# Side-chain recognition between a minibinder and a histidine phosphatase family protein

The target is a histidine phosphatase family protein from Rhodobacterales.

Target sequence: MSLTLVLIRHAKSDWDNPLLDDHDRPLNDRGRHAAPRIGAWLRDTGINPEQVICSTARRTQETWSGIASQLPDPVTASYSNAIYHADPATILTKIQQADTSPLAIIGHNPGIGSIAYALCAKPPTHPKFGFYPTGASLILRFDVENWAQIEPGMGEVIAFTVPRDLKPEPS

Starting minibinder: MEYNIYRFKIYSEKLGKPYILIVYAPVEEDVEPQEQLEELQDDINELRVVAKKENGEQKILKGERIN

Predicted complex (target, then binder):
């Protein structure tokens, strides 16, 4: 019996408009191309989230939209302002209150990268894991019956990727 | 050792003039300076949340490469 968690930092965002409030900042072109590639990666890994908790920020919503475009019959995300620039303890609380698995969280650094590190039994050896760059995505498995039982250090790393790993190669 | 050099302006409502942040980032094979700038921009922005608690609202403008 296991639960599956996916932790995603939003893809690259656009900085061309100095009048935007941070909450309203969209993805840039690289981010818009990266998000569906993350979705295809989840699909190809065999992970189809049944619950999604996503920050209310535009860039996190656009990241989820791109991911969802590549998933079969994607669920509707719950948008949470509490996840917007949340610290890792707040993110952990949201995880512990989740209803179903697989669960995906789409959020922001430093909180999302910190909770990703804290939850791993053994951190991934990927050279970018410590940076947790935009679009970084971690899949963890927990050998427990419900989310309330999740504690730091319990997660088995199944996979970790960054958008640069997912760029298409011409043939 | 080669570095790309970026400049960011951070406005503080408290001071009325920008702070200047200069970032020296090592040149990365197969990473264009624009892509590196975009990543730094998002990282620096997300770190400002901590500073906001002590210094009031801060705004970070789009950065630029200066070398």
């Amino acid at each position: 019996m296991s639960l599956t968690l996916v932790l995603i930092r939003h893809a690259k965002s656009d900085w061309d408009n100095p009048l935007l409030d941070d909450h309203d900042r969209p993805l840039n072109d690289r981010g818009r191309h990266a998000a569906p590639r993350i979705g295809a990666w989840l699909r190809d890994t065999g992970i189809n989230p049944e619950q999604v908790i996503c920050s209310t920020a535009r860039r996190t919503q656009e990241t989820w939209s791109g991911i969802a475009s590549q998933l079969p019959d994607p669920v509707t995300a719950s948008y949470s302002n509490a996840i917007y620039h949340a610290d890792p303890a707040t993110i952990l609380t949201k995880i512990q209150q989740a209803d179903t698995s697989p669960l995906a969280i789409i959020g922001h650094n430093p909180g999302i990268g910190s909770i990703a590190y804290a939850l791993c039994a053994k951190p991934p050896t990927h050279p970018k894991f410590g940076f947790y760059p935009t679009g970084a995505s971690l899949i963890l498995r927990f050998d427990v019956e419900n989310w309330a039982q999740i504690e730091p250090g319990m997660g088995e790393v199944i996979a970790f990727t960054v958008p640069r790993d997912l760029k298409p190669e011409p043939s | 050792m080669e570095y790309n050099i970026y400049r960011f302006k951070i406005y503080s409502e408290k001071l009325g003039k920008p702070y200047i942040l200069i970032v020296y980032a090592p040149v990365e094979e197969d990473v264009e300076p624009q892509e590196q700038l975009e990543e730094l921009q998002d990282d620096i922005n997300e770190l400002r949340v901590v500073a906001k608690k002590e210094n009031g609202e801060q705004k970070i403008l789009k950065g630029e490469r200066i070398n």

Nothing here has been assayed; all structures and effects on binding are a model's predictions.

## 1. Val31Trp and Asn55His

Changing the starting binder by Val31Trp and Asn55His is predicted to boost binding. Val31, in a binder loop, only grazes the target's Arg164, whereas the broad tryptophan ring rests against it. Position 55, in the binder's first helix, makes no lasting contact with either side chain. The ring is the more visible explanation, though neither change is tested alone. This variant becomes the reference, the design on which further changes are made and judged.

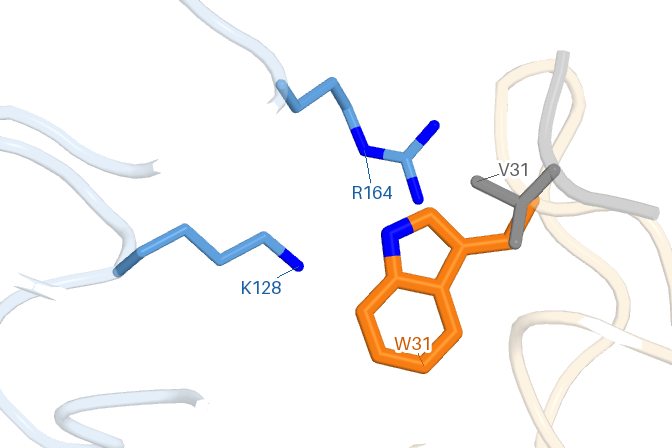
Val31Trp near target Lys128 and Arg164, with the old side chain gray, the new one orange and target residues blue. These views use one predicted model apiece and draw its polar contacts as dashes; some don't hold up in repeat predictions, and the text doesn't count them.

## 2. Asp42Gln and Glu46Tyr

Asp42Gln and Glu46Tyr, both in that helix, bring a large predicted loss. In the reference, Asp42 hydrogen-bonds to the target's Ser13 and Trp15, while Glu46 forms a salt bridge with target Arg9 and hydrogen-bonds to its His10 and Asn109 backbone. Removing both carboxylates plausibly dismantles this network, but the variant cannot be placed reliably, so its contacts are unknown.

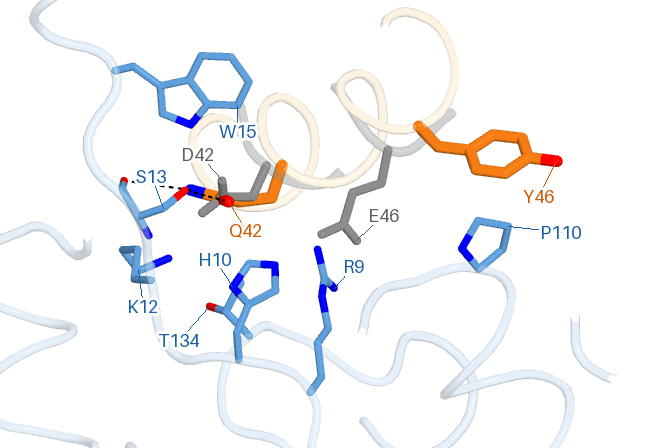
Asp42Gln and Glu46Tyr among target residues including Arg9, His10, Ser13 and Trp15.

## 3. Asn45Asp and Glu46Tyr

Pairing Asn45Asp with Glu46Tyr is predicted to destabilize the complex severely. The binder's Asn45 lies against target Trp15 and hydrogen-bonds to target Asp22, which an aspartate might repel. Again no dependable binding geometry emerges. Tyr46 is common to both losses, which casts suspicion on it without isolating it.

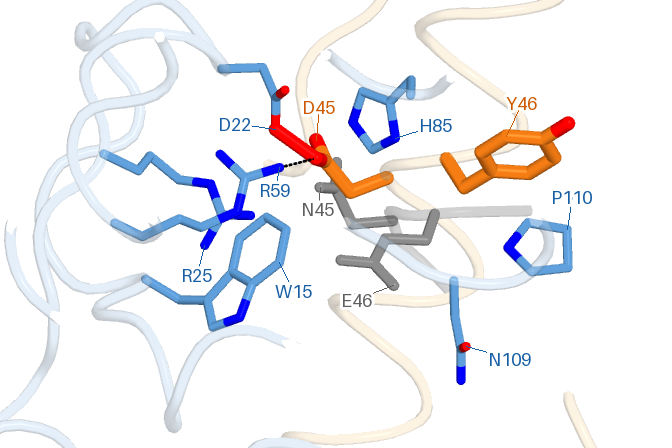
Asn45Asp and Glu46Tyr near target Trp15, Asp22, His85 and Asn109.

## 4. Arg48Leu and Val50Ala

With the helix changes Arg48Leu and Val50Ala, predicted affinity increases. Ala50 settles against the target's Pro110, which valine only brushes, perhaps because a smaller side chain allows a closer approach. Yet Leu48 gives up arginine's salt bridge to target Asp22, and binder Lys62 loses contact with target Trp15 and Asp16, so the contacts explain the gain only in part. Both changes enter the reference.

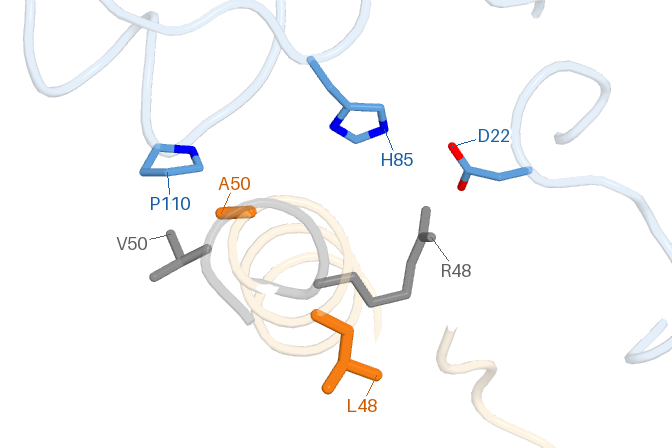
Arg48Leu and Val50Ala with target Asp22, His85 and Pro110.

## 5. Gln41Tyr and Val49Gln

The variant carrying Gln41Tyr and Val49Gln is expected to be a much weaker binder. On the reference helix, Gln41 leans on the target's Trp15 and Val49 on its His85. A bulky ring at the first site or a polar amide at the second may fit poorly, but the variant's placement is too uncertain to tell.

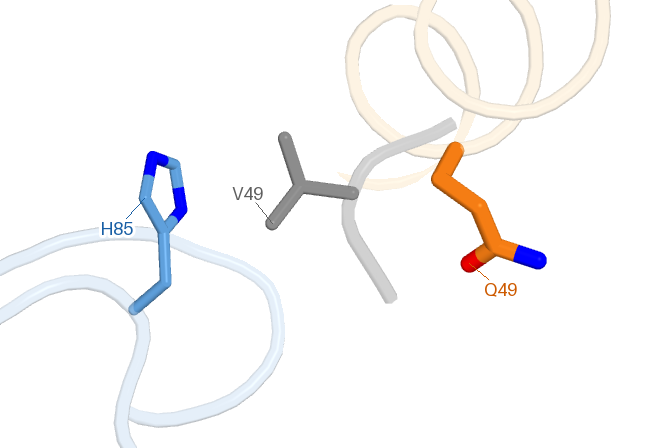
Val49Gln beside target His85, with the variant superimposed on the reference pose.

## 6. Asp30Arg and Glu46His

Asp30Arg and Glu46His are predicted to diminish binding sharply. The binder's loop residue Asp30 forms a salt bridge and a backbone hydrogen bond with target Arg164, so arginine would bring like charges together. Histidine at 46 lacks the negative charge that pairs with target Arg9. Both explanations are inferred from the reference, since the variant has no trustworthy pose.

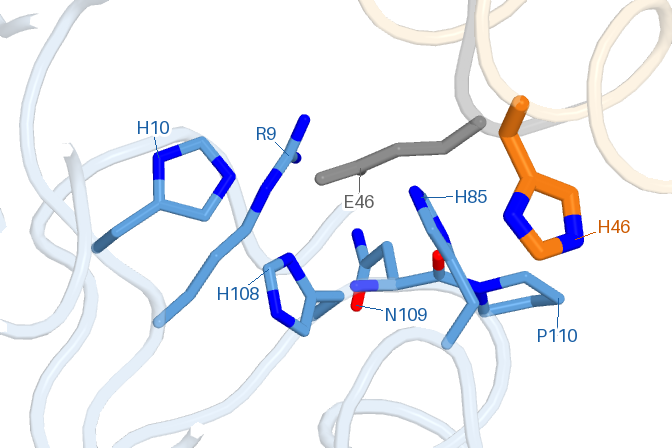
Glu46His amid target Arg9, His10, His85, His108, Asn109 and Pro110.

## 7. Glu35Tyr and Glu39Asp

Predicted affinity decreases with Glu35Tyr and Glu39Asp in the helix. Tyr35 still lies against the target's Arg30 but forfeits glutamate's salt bridges to target Arg30, Arg164 and Lys167. Asp39 keeps a salt bridge to target Lys12 while losing target Arg9, Pro133 and Thr134, probably because it is a methylene shorter. The reference stands.

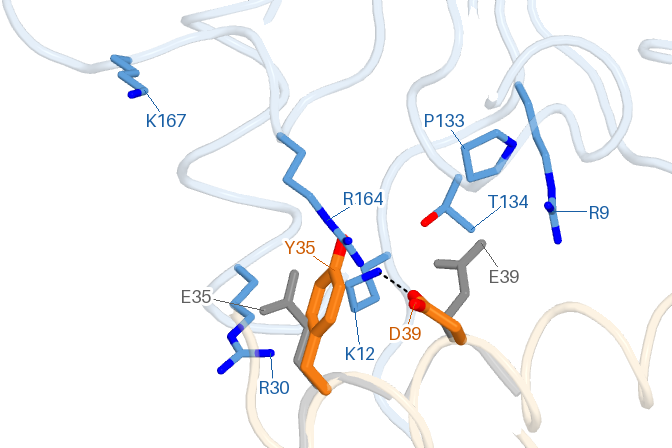
Glu35Tyr and Glu39Asp near target Arg9, Lys12, Arg30, Thr134 and Arg164.

## 8. Trp31Val and Glu35Ser

The reversion Trp31Val, together with Glu35Ser, is predicted to stabilize the complex. Serine also forfeits the salt bridges of Glu35, but it stays against target Arg30 and hydrogen-bonds to target Lys12 through both backbone and side chain. Val31 has little contact with target Arg164, which now pairs with binder Glu28.

The new bonds may outweigh the losses, which include the salt bridge from binder Glu39 to target Lys12. The tryptophan appears dispensable in this setting. This variant becomes the reference.

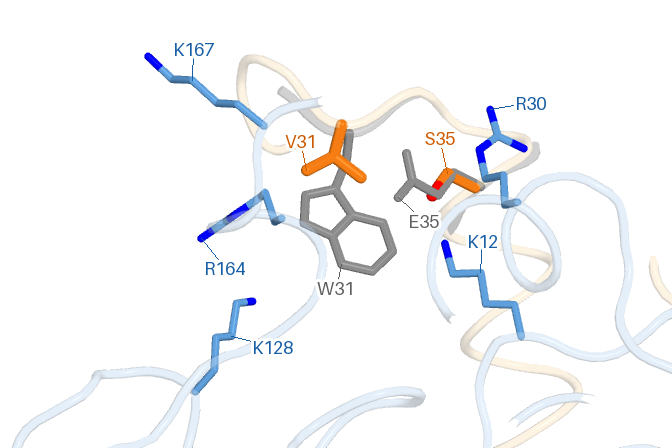
Trp31Val and Glu35Ser with target Lys12, Arg30, Lys128, Arg164 and Lys167.

## 9. Asp42Gly and Ala50Leu

Asp42Gly with Ala50Leu gives a predicted loss. Glycine cannot make aspartate's side-chain hydrogen bonds to the target's Ser13 and Trp15, and it may loosen the helix. Leu50 keeps the contact with target Pro110, though its bulk could displace nearby residues. Binder Glu46 also loses its hold on target His108 and the Asn109 backbone.

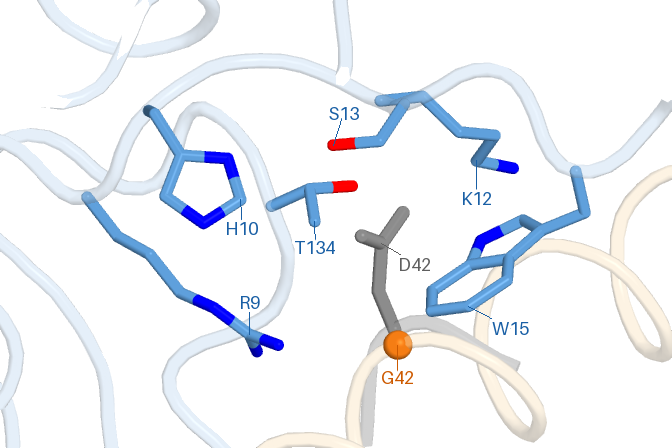
Asp42Gly near target Arg9, Ser13, Trp15 and Thr134.

## 10. Glu38Lys and Val49Ser

The helix changes Glu38Lys and Val49Ser are predicted to destabilize the complex greatly. Glu38 touches the target's Lys12, hydrogen-bonds to its Asn28 and pairs with its Arg30; lysine keeps none of this, consistent with charge repulsion. Ser49 trades target His85 for a hydrogen bond to target Asp22. The binder shifts position, and its Ser35 loses target Lys12 and Arg30.

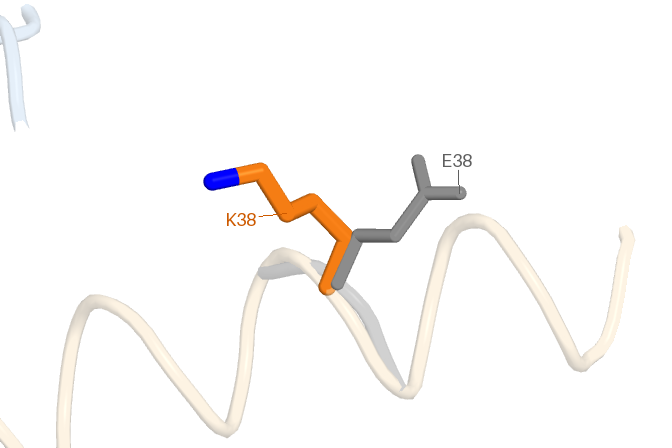
Glu38Lys, with the reference binder superimposed on the variant's pose.

## 11. Gln41Trp and Asn45Lys

Predicted affinity decreases steeply with Gln41Trp and Asn45Lys. Both new side chains still meet the target's Trp15, but Lys45 touches target Asp22 without asparagine's hydrogen bond. Binder Asp42 gains a salt bridge to target Arg25 and loses its hydrogen bond to target Trp15. The larger residues may crowd this region and disturb its polar contacts.

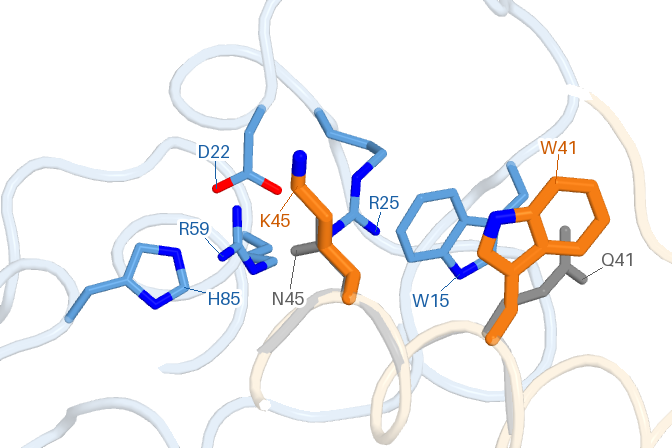
Gln41Trp and Asn45Lys near target Trp15, Asp22 and Arg25.

## 12. Glu32Asp and Gln41Met

Glu32Asp and Gln41Met leave predicted affinity essentially unchanged. The shorter acid in the binder's loop preserves the salt bridge to target Arg30, and flexible methionine lies against target Trp15 as glutamine does. That contact apparently needs no amide. Neither change is carried forward.

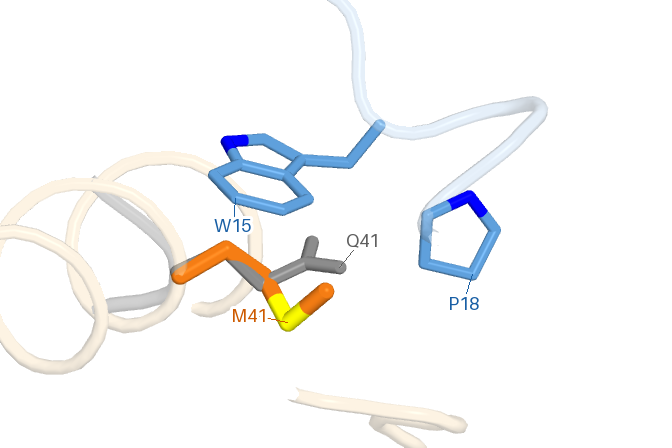
Gln41Met beside target Trp15 and Pro18.

## 13. Gln41Val and Ile60Val

With Gln41Val and Ile60Val, the design is expected to be a weaker binder. Val41 still meets the target's Trp15, but shortening Ile60, on the binder's third strand, removes its contact with the same ring. Hydrogen bonds from binder Asn45 to target Asp22 and from binder Lys59 to the target's Leu20 backbone also disappear. A looser fit along this part of the target is a plausible cause.

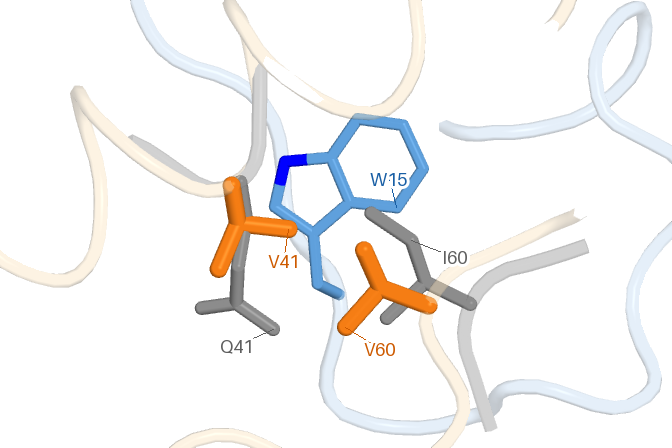
Gln41Val and Ile60Val around target Trp15.

## 14. Gln41Leu and Glu46Asp

Gln41Leu and Glu46Asp yield no appreciable predicted gain or loss. Leucine maintains the contact with target Trp15. Asp46 loses glutamate's hydrogen bonds and its contacts with the target's histidines, yet still pairs with target Arg9 and touches target Asn109. This suggests that charge matters more than reach at position 46. The reference is retained.

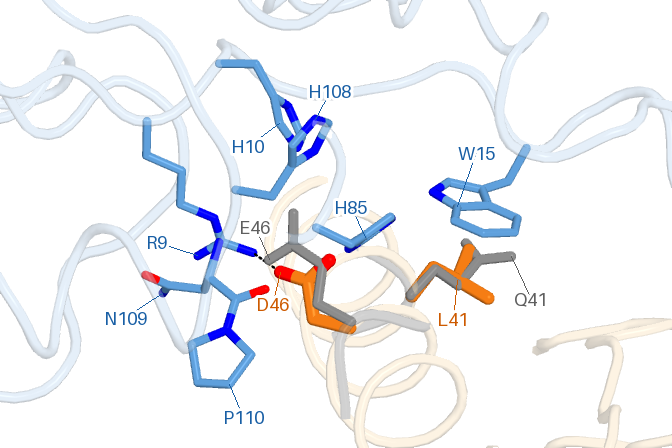
Gln41Leu and Glu46Asp near target Arg9, His10, Trp15 and Asn109.

## 15. Val49Ala and Leu61Pro

A large predicted loss follows Val49Ala and Leu61Pro. Alanine still touches target His85, and Leu61 has only a marginal contact with target Pro18 to lose, so direct contacts explain little. Proline may distort the binder's third strand, where Lys59 loses its hydrogen bonds to the target backbone at Pro18 and Leu20. The smaller side chain at 49 could also contribute.

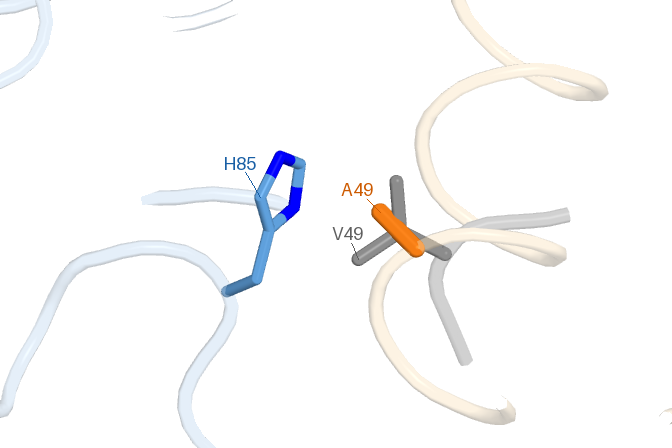
Val49Ala beside target His85.

## 16. Glu39Trp and Asp42Lys

Glu39Trp and Asp42Lys are predicted to diminish binding drastically. In the reference, Glu39 pairs with target Arg9 and hydrogen-bonds to target Thr134, while Asp42 bonds to target Ser13 and Trp15. A large ring and a positive charge seem ill suited to this basic region, although no reliable arrangement is found from which to read new contacts.

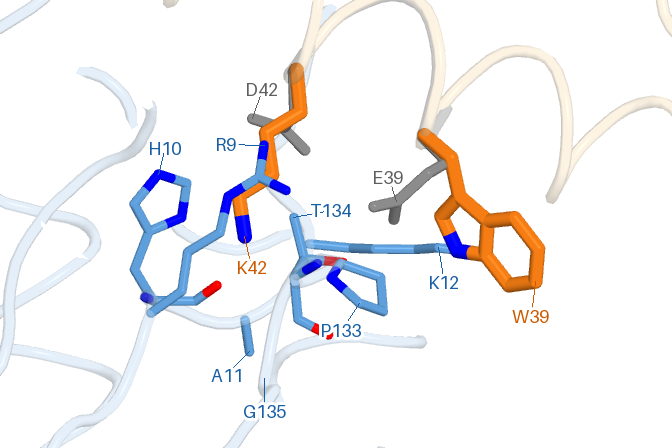
Glu39Trp and Asp42Lys superimposed on the reference pose, near target Arg9, Lys12, Pro133 and Thr134.

## 17. Glu46Arg and Leu61Phe

The variant with Glu46Arg and Leu61Phe is expected to be a far weaker binder. Arg46 lies against the target's His85, Asn109 and Pro110 but lacks glutamate's hydrogen bonds and its salt bridge to target Arg9. Phe61 gains contact with target Pro18, and binder Asp42 picks up target Arg9. These gains seem insufficient to offset the charge reversal, the likelier source of the loss.

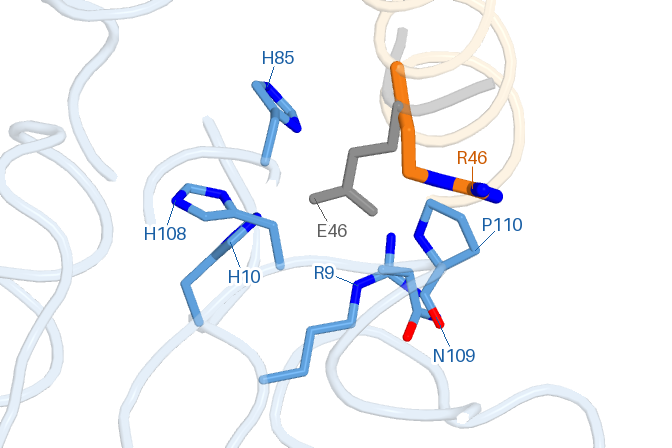
Glu46Arg amid target Arg9, His10, His85, His108, Asn109 and Pro110.

## What the target favors

The best design overall is variant 8, which differs from the start by Glu35Ser, Arg48Leu, Val50Ala and Asn55His. It is expected to be a much stronger binder than the starting design, and its interface is modelled with confidence.

Final sequence: MEYNIYRFKIYSEKLGKPYILIVYAPVEEDVEPQSQLEELQDDINELLVAAKKEHGEQKILKGERIN

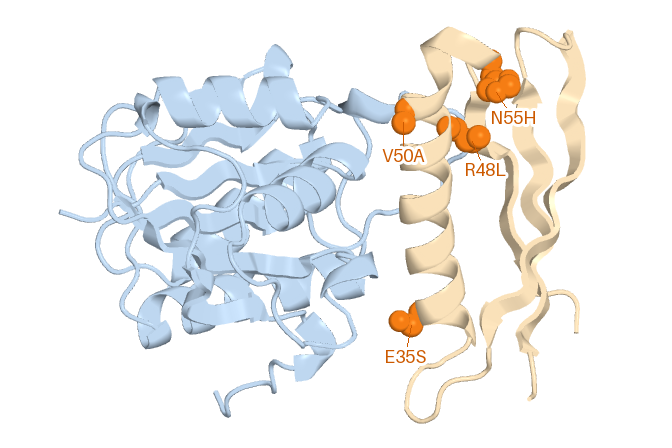
The final complex, with the target pale blue, the binder pale orange and side chains that differ from the start as orange spheres.

Because every variant carries a pair of changes, preferences at single positions are inferences. Above all, the predictions favor an acidic helix face: binder Glu38 against target Asn28 and Arg30, Glu39 against target Arg9 and Thr134, Asp42 against target Ser13 and Trp15, and a carboxylate at 46 against target Arg9. Binder Asp43, never varied, also pairs with that arginine. Aspartate appears adequate at 46, whereas 39 seems to need glutamate's reach. At 35, a small hydrogen-bonding serine can replace the acid.

Around this polar core, the predictions favor modest side chains that fit closely: Val49 on target His85, Ala50 on target Pro110, and Asn45 and Ile60 on target Trp15. Glutamine, methionine or leucine can meet the same ring from binder position 41. The binder's third strand adds hydrogen bonds from Lys59 to the target backbone.

The predictions argue against neutralizing or reversing the core acids, and, less firmly, against aromatic bulk at binder position 41, replacing Val49, or putting proline in the third strand.